# Designing a nanobody against a phosphodiesterase GAF domain

The target was the GAF domain of the cGMP-specific 3',5'-cyclic phosphodiesterase from Drosophila erecta.

Target sequence: DIDVLCHKILVNVGLLTHADRGSLFLAKGTPTNKYLVAKLFDVTQKTALKDAVTRASAEEIIIPFGIGIAGMVAQTKQMINIKEAYKDARFNCEIDLKTGYKTNAILCMPICNYEGDIIGVAQIINKTNGGCFKGCMEFDEHDVEIFRRYLTFCGIGI

Starting nanobody, numbered sequentially rather than by an antibody scheme: QVQLVESGGALVQPGGSLRLSCAASGFTIRDYEMRWYRQAPGKEREWVAAIASKGGPSTYEDSVKGRFTISRDDARNTVYLQMNSLKPEDTAVYYCAANGGYYRRRVLTWDDSVHWGQGTQVTVSS

Backbone model:
Amino acid sequence: DIDVLCHKILVNVGLLTHADRGSLFLAKGTPTNKYLVAKLFDVTQKTALKDAVTRASAEEIIIPFGIGIAGMVAQTKQMINIKEAYKDARFNCEIDLKTGYKTNAILCMPICNYEGDIIGVAQIINKTNGGCFKGCMEFDEHDVEIFRRYLTFCGIGI
Amino acid sequence: QVQLVESGGALVQPGGSLRLSCAASGFTIRDYEMRWYRQAPGKEREWVAAIASKGGPSTYEDSVKGRFTISRDDARNTVYLQMNSLKPEDTAVYYCAANGGYYRRRVLTWDDSVHWGQGTQVTVSS
Repeated sequence: DIDVLCHKILVNVGLLTHADRGSLFLAKGTPTNKYLVAKLFDVTQKTALKDAVTRASAEEIIIPFGIGIAGMVAQTKQMINIKEAYKDARFNCEIDLKTGYKTNAILCMPICNYEGDIIGVAQIINKTNGGCFKGCMEFDEHDVEIFRRYLTFCGIGI
Repeated sequence: QVQLVESGGALVQPGGSLRLSCAASGFTIRDYEMRWYRQAPGKEREWVAAIASKGGPSTYEDSVKGRFTISRDDARNTVYLQMNSLKPEDTAVYYCAANGGYYRRRVLTWDDSVHWGQGTQVTVSS
């Protein structure tokens, strides 16, 4: 089950990278009007698959290619790793404002099929203090490698 | 045609107050998240405050919390930044920005995600 696989991947990546939560978006639309739709939203280590899917549907998040952090990753197929989201003008904080959550670090990566076509985008947000001795509140190169490896499995299953 | 024009920048003494305005034309700010940024000489541009579309809540950079208030008047198509208890480190050019949001289903073909103003100078010095 693809939903189960992607959920397990987000949970495991979050555990290994010490990310607070993660989301997965699928690419949709026509070649001249592409956008992302949330498939799994705000997955934490305690989030059941049903709840993550329900949140994605309830939020009705649609992100045009080129808009926001996720939309830019979808457009360029290049990852974005930032430590202070509010300093990046591409970041839109409306979800934070609605939920009372404060996003700081974002690691966002494309999910491509074997032909290199964009099929989705995943992101993990906010580094927690688990296992970090120097107060690292950003995703480092080790986190990037973990995320990349796990998302390769997502690309195969989708 | 799309334009953001900041005004109200001035020279003020430490501890003083100032109100910046950002008037929009060529589009309606109601559906946009609005932000203030600032840039001191030789420094990177930094975020100051944001206010959600449609009269939603606001949030602030830690160093300005409690001193600055962002607000919007969608009927006048204008965003404000009330700046109190000003300090020399607040000296900067202040920029208004409009950001298209995730919840704008009708704008799936945007060319630009962010609109910027030209800036207004605030100087805090004795």

Every structure and every verdict on binding here came from computation, not from experiment.

## 1. P57L and V114F

The first variant combined P57L in CDR2 with V114F in CDR3 and ranked worse than the starting design. Binder P57 had rested against target L97, and binder V114 against target A89, but the altered nanobody could not be placed reliably. Either larger side chain may have crowded its site.

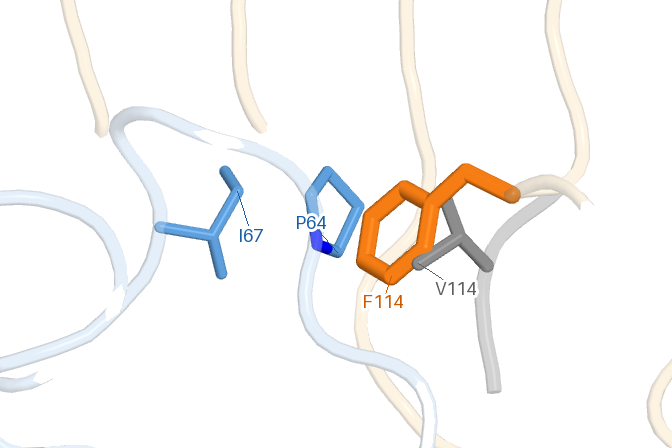
V114F with target P64 and I67, the old binder superimposed on the new pose, showing the old side chain in gray, the new in orange and target residues in blue. These views use one predicted model apiece and draw its polar contacts as dashes; only those that persist from model to model count as bonds in the text.

## 2. S53R and P57W

S53R and P57W, both in CDR2, left the ranking about level with the starting design and were not kept. Binder S53 had hydrogen-bonded to target E94, and arginine formed a salt bridge with that carboxylate instead. Tryptophan took over the proline's contact with target L97. The changes seem to have exchanged suitable contacts for others of similar value.

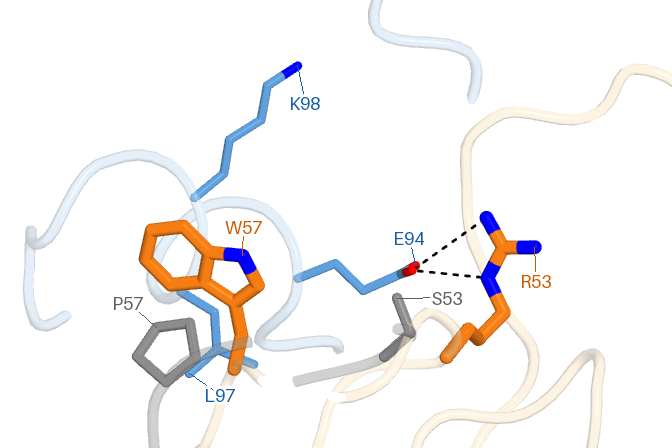
S53R and P57W with target E94, L97 and K98.

## 3. K54R

K54R in CDR2 also performed much like the starting design, which remained the best design so far. Neither lysine nor arginine held a lasting contact with the target. Some contacts shifted elsewhere, but swapping positive side chains at an unengaged position apparently mattered little.

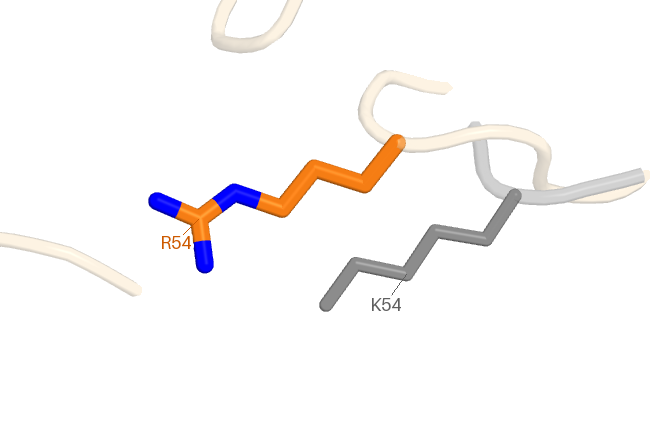
K54R, with no target residue near enough to draw.

## 4. Y103Q and R105I

The CDR3 changes Y103Q and R105I underperformed in silico and were dropped. Binder Y103 had lain against target I95 and K98, and binder R105 against target I62. Losing the aromatic ring or the arginine's reach could have been responsible, but the new pose was too uncertain to tell.

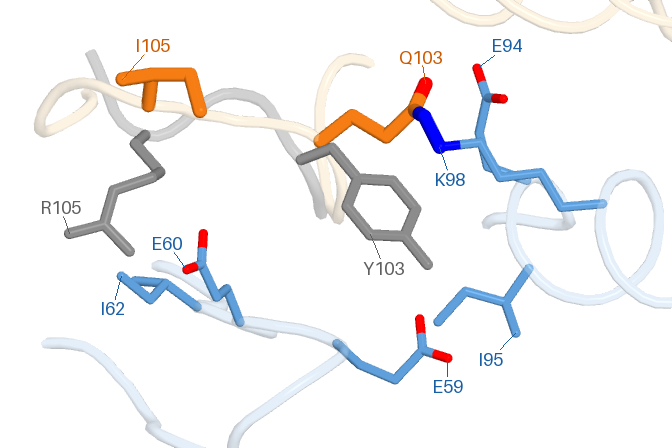
Y103Q and R105I with target E59, E60, I62, E94, I95 and K98.

## 5. E33T and G101V

E33T in CDR1 together with G101V in CDR3 ranked far better than the starting design, and both were carried forward. Binder E33 had hydrogen-bonded to the backbone of target C93 while lying against target E94, which put like charges side by side. The shorter, neutral threonine hydrogen-bonded to target N92 and E94. Binder G101 had only grazed target N92, whereas valine supplied a side chain that rested on target E94.

Relief of charge repulsion and a closer fit around this glutamate were both plausible reasons for the gain, although neither change was tested alone.

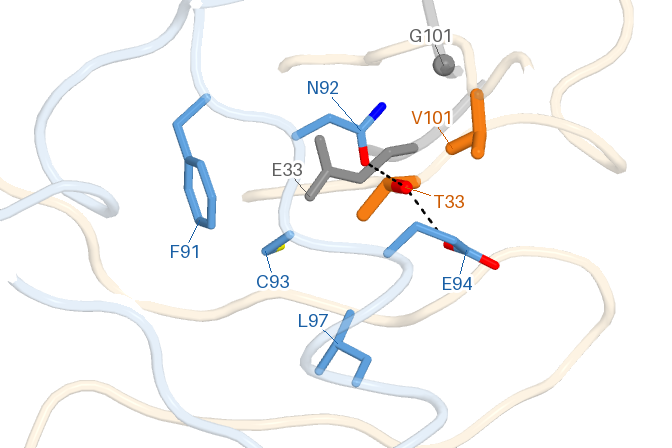
E33T and G101V with target F91, N92, C93, E94 and L97.

## 6. R30S

R30S in CDR1 was expected neither to help nor to hurt the best design so far, and R30 stayed. The position had no stable target contact with either side chain, so removing its charge probably cost the interface little.

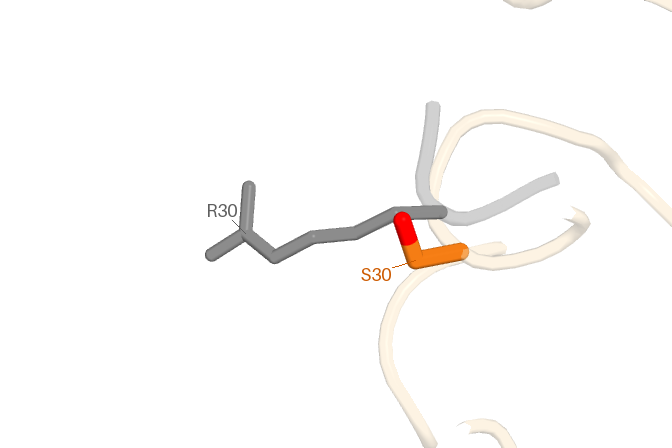
R30S, with no target residue within drawing distance.

## 7. T33Q and P57F

The variant with T33Q in CDR1 and P57F in CDR2 was far inferior by the score and was discarded. Beforehand, binder T33 had hydrogen-bonded to target N92 and E94, and binder P57 had brushed target L97. Afterwards, no dependable binding mode emerged. Glutamine may have been too long to reproduce the threonine's bonds. Tryptophan had been tolerated at position 57 in variant 2, which cast more suspicion on T33Q without clearing P57F.

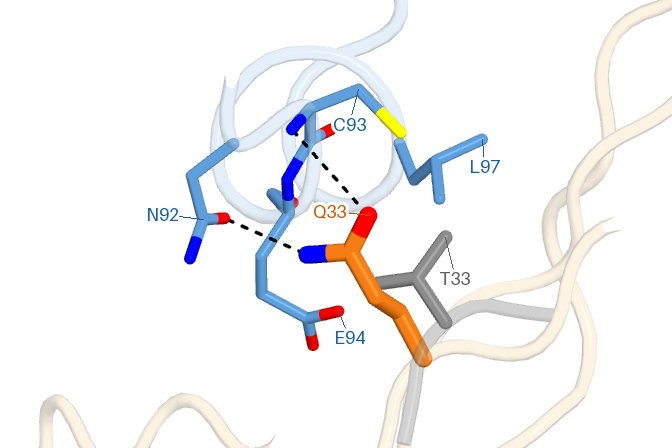
T33Q with target N92, C93, E94 and L97.

## 8. L108D and S113N

L108D and S113N in CDR3 were together expected to enhance affinity, and this variant became the best design so far. Aspartate gave up the contact that binder L108 had made with target P64, and binder W110 now lay against that proline. At position 113, serine had hardly reached target I67, while the longer asparagine settled against it. The benefit may have come from that closer contact, the rearrangement around target P64, or both.

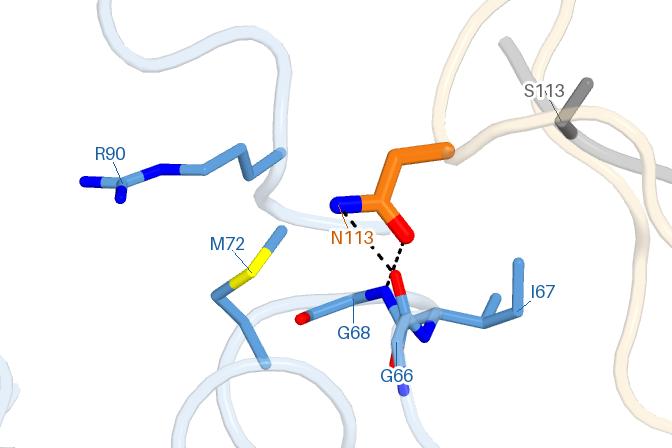
S113N with target G66, I67, G68, M72 and R90.

## 9. W110D and N113S

Combining W110D with the reversal N113S, both in CDR3, gave a variant that ranked worse, so neither was kept. Aspartate lost the tryptophan's contact with target P64, while serine still met target I67 as asparagine had. Binder Y102 and Y103 gained hydrogen bonds to the target, evidently without offsetting the cost. The lost ring contact was the more visible difference, but this variant could not show which change was responsible.

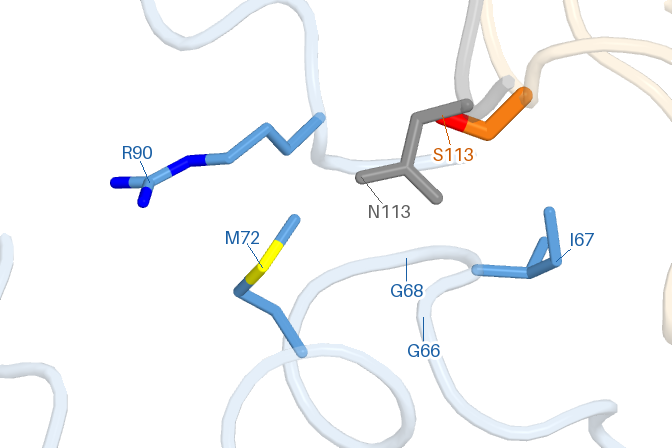
N113S with target G66, I67, G68, M72 and R90.

## 10. A52S and W110N

A52S in CDR2 with W110N in CDR3 slightly underperformed the best design so far in silico and was set aside. Serine kept the alanine's contact with target L97 and added a hydrogen bond to target E94, while asparagine let go of target P64. A partly buried hydroxyl must shed water to form such a bond, which may explain why it brought no evident reward.

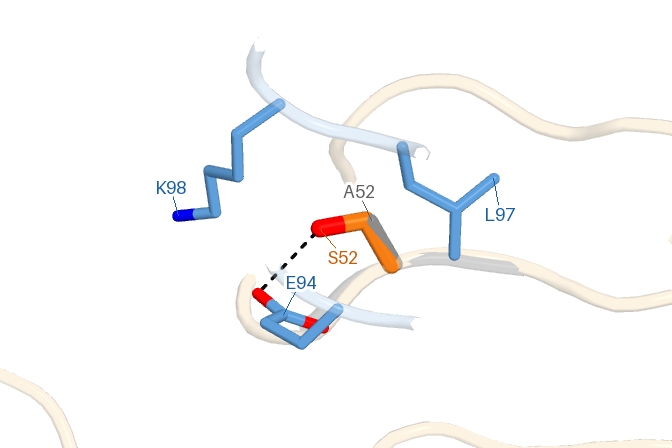
A52S with target E94, L97 and K98.

## 11. A50W and I51W

The adjacent CDR2 changes A50W and I51W were expected to reduce affinity sharply and were rejected. Binder A50 had been in marginal contact with target C93 and L97, and binder I51 with target L97. With the tryptophans in place, the complex could not be modelled with confidence. Such large rings probably obstructed the target's approach or disturbed the nanobody's own fold.

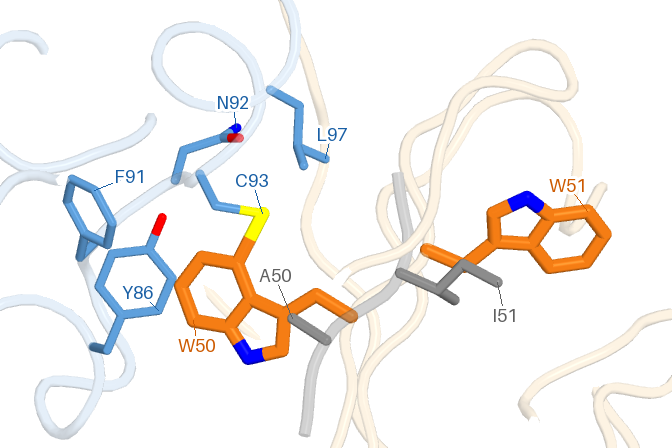
A50W and I51W with target Y86, F91, N92, C93 and L97.

## 12. V107I and W110N

V107I and W110N in CDR3 roughly tied with the best design so far and were not adopted. Binder V107 had skimmed target N33, I62 and P64, whereas isoleucine leaned on target Y35. Position 110 again lost target P64, while binder R105 gained a hydrogen bond from its backbone to that of target E60. Gains may have balanced losses, or the tryptophan may have contributed little.

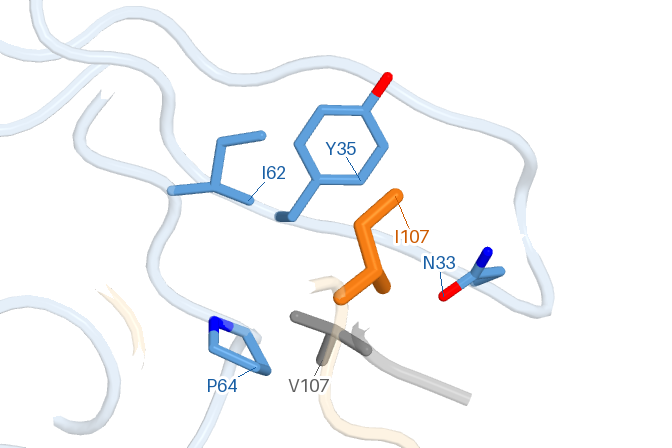
V107I with target N33, Y35, I62 and P64.

## 13. M34V

M34V in CDR1 was slightly superior by the score and was carried forward. Neither methionine nor valine engaged the target consistently, so the effect was presumably indirect. Neighbouring binder R35 gained a hydrogen bond to the backbone of target Y86 and a contact with target C93, and binder A50 closed against target L97. The shorter, branched side chain may have adjusted how these residues were presented.

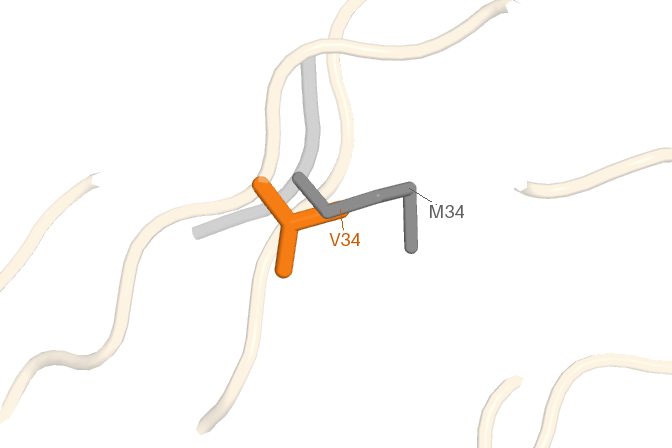
M34V, with no target residue close enough to appear.

## 14. S58T and V107P

S58T in CDR2 plus V107P in CDR3 outperformed the best design so far in silico and replaced it. Position 58 made only a glancing contact with target L97 both before and after, and in this background neither valine nor proline at 107 held on to the target. The contacts did not explain the gain. Proline restricts the backbone and might have favoured a useful loop shape, but its effect was not separated from the threonine's.

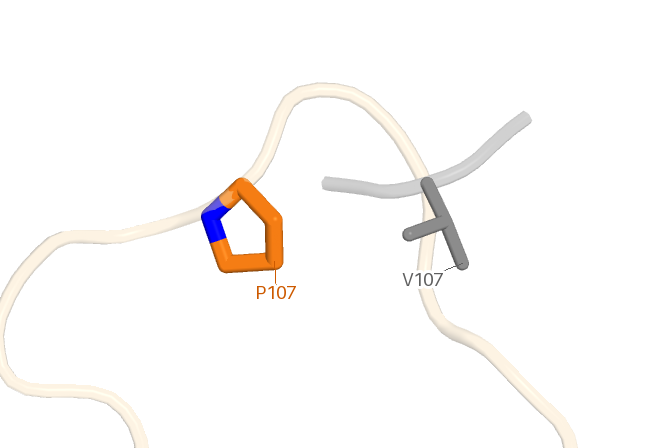
V107P with the old binder superimposed on the new pose and no target residue near enough to draw.

## 15. D112P

D112P in CDR3 made no appreciable difference to the ranking, so D112 was retained. Aspartate had lacked a regular partner on the target, whereas proline reached target I67. Other contacts appeared too, but binder R35 and N99 lost their hydrogen bonds to the backbones of target Y86 and A89, respectively, suggesting an even trade.

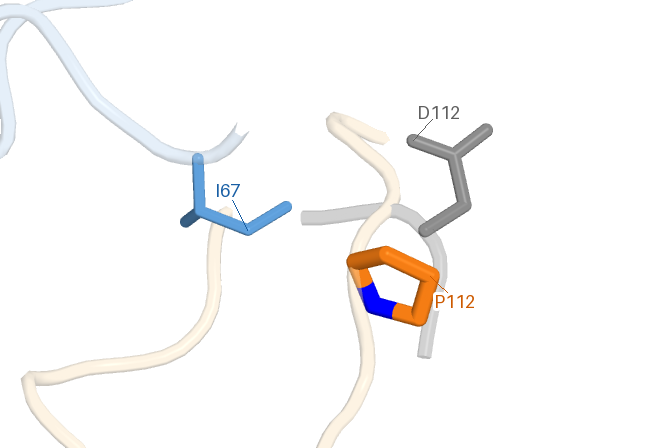
D112P with target I67.

## 16. W110D and D112P

Pairing W110D with D112P in CDR3 was expected to leave affinity about unchanged, and the best design so far stood. Binder W110 had by now spread across target Y35, I62 and P64, and aspartate kept none of these contacts. Proline again met target I67. New contacts from binder Y103 to target I62, and from binder R104 and R105 to target E60, may have compensated.

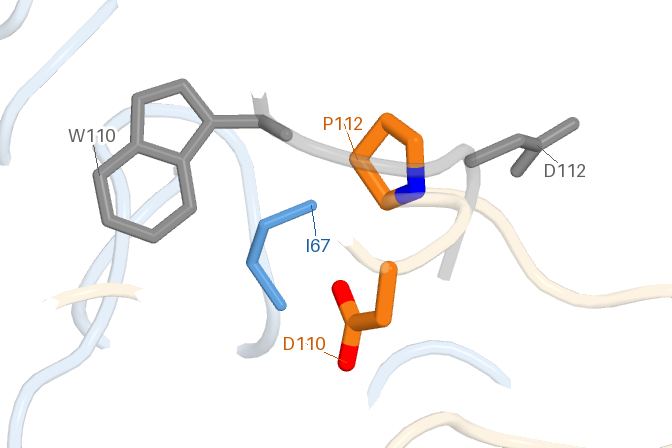
W110D and D112P with target I67, the old binder superimposed on the new pose.

## 17. W110N

W110N alone ranked about the same as the best design so far and was not kept. Asparagine lost the ring's contacts with target Y35, I62 and P64. Elsewhere in CDR3, binder Y102 reached target I62, and binder Y103 met target E94 and hydrogen-bonded to target K98. Despite its broad footprint, the tryptophan was dispensable in this background. That hinted that N113S and A52S had contributed to the losses in variants 9 and 10, although those were made on an earlier design.

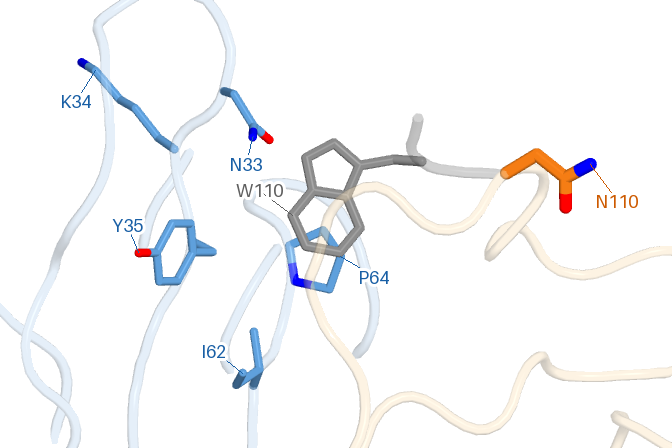
W110N with target N33, K34, Y35, I62 and P64.

## The final design and what the predictions favoured

Variant 14 was the best overall, carrying E33T, M34V, S58T, G101V, V107P, L108D and S113N. It ranked far better than the start, and its interface was predicted with moderate confidence.

Final sequence: QVQLVESGGALVQPGGSLRLSCAASGFTIRDYTVRWYRQAPGKEREWVAAIASKGGPTTYEDSVKGRFTISRDDARNTVYLQMNSLKPEDTAVYYCAANGVYYRRRPDTWDDNVHWGQGTQVTVSS

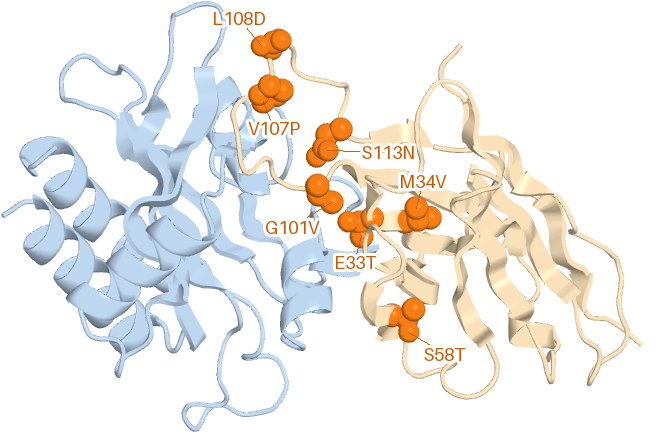
The final complex, with the target in pale blue, the binder in pale orange and the side chains that differ from the start as orange spheres.

The predictions favoured a binder fitted closely to the target stretch from Y86 to L97. The largest gain came with compact, uncharged side chains beside target E94: a hydrogen-bonding threonine at binder position 33 together with valine at 101. Binder S53 also bonded to that glutamate. Polar binder side chains at R35, Y37, R45 and N99 bonded to the target backbone between Y86 and F91, the backbone of binder G100 bonded to target N92, and binder E44 formed a salt bridge with target K87.

Nonpolar contacts surrounded this network. The small binder residues A50, A52, P57 and T59 enclosed target L97, while binder V114 and W116 covered target A89. Aromatic rings met other patches, with binder W47 against target Y86 and K102, and binder Y102 against target I61, I63 and N92. The predictions also favoured the binder pairs D108 with N113 and T58 with P107, and slightly favoured V34, even though most of these residues made little direct contact. Binder positions 30, 54 and 112 tolerated the replacements tried, as did 110 in the final background.

The combinations to avoid, by these predictions, were above all tryptophans at 50 and 51, and glutamine at 33 with phenylalanine at 57. P57L with V114F, Y103Q with R105I, and W110D with N113S were also expected to hurt, as was A52S with W110N to a slight degree. Added bulk around target L97 never improved the ranking, and a new contact was not in itself a sign of a better design.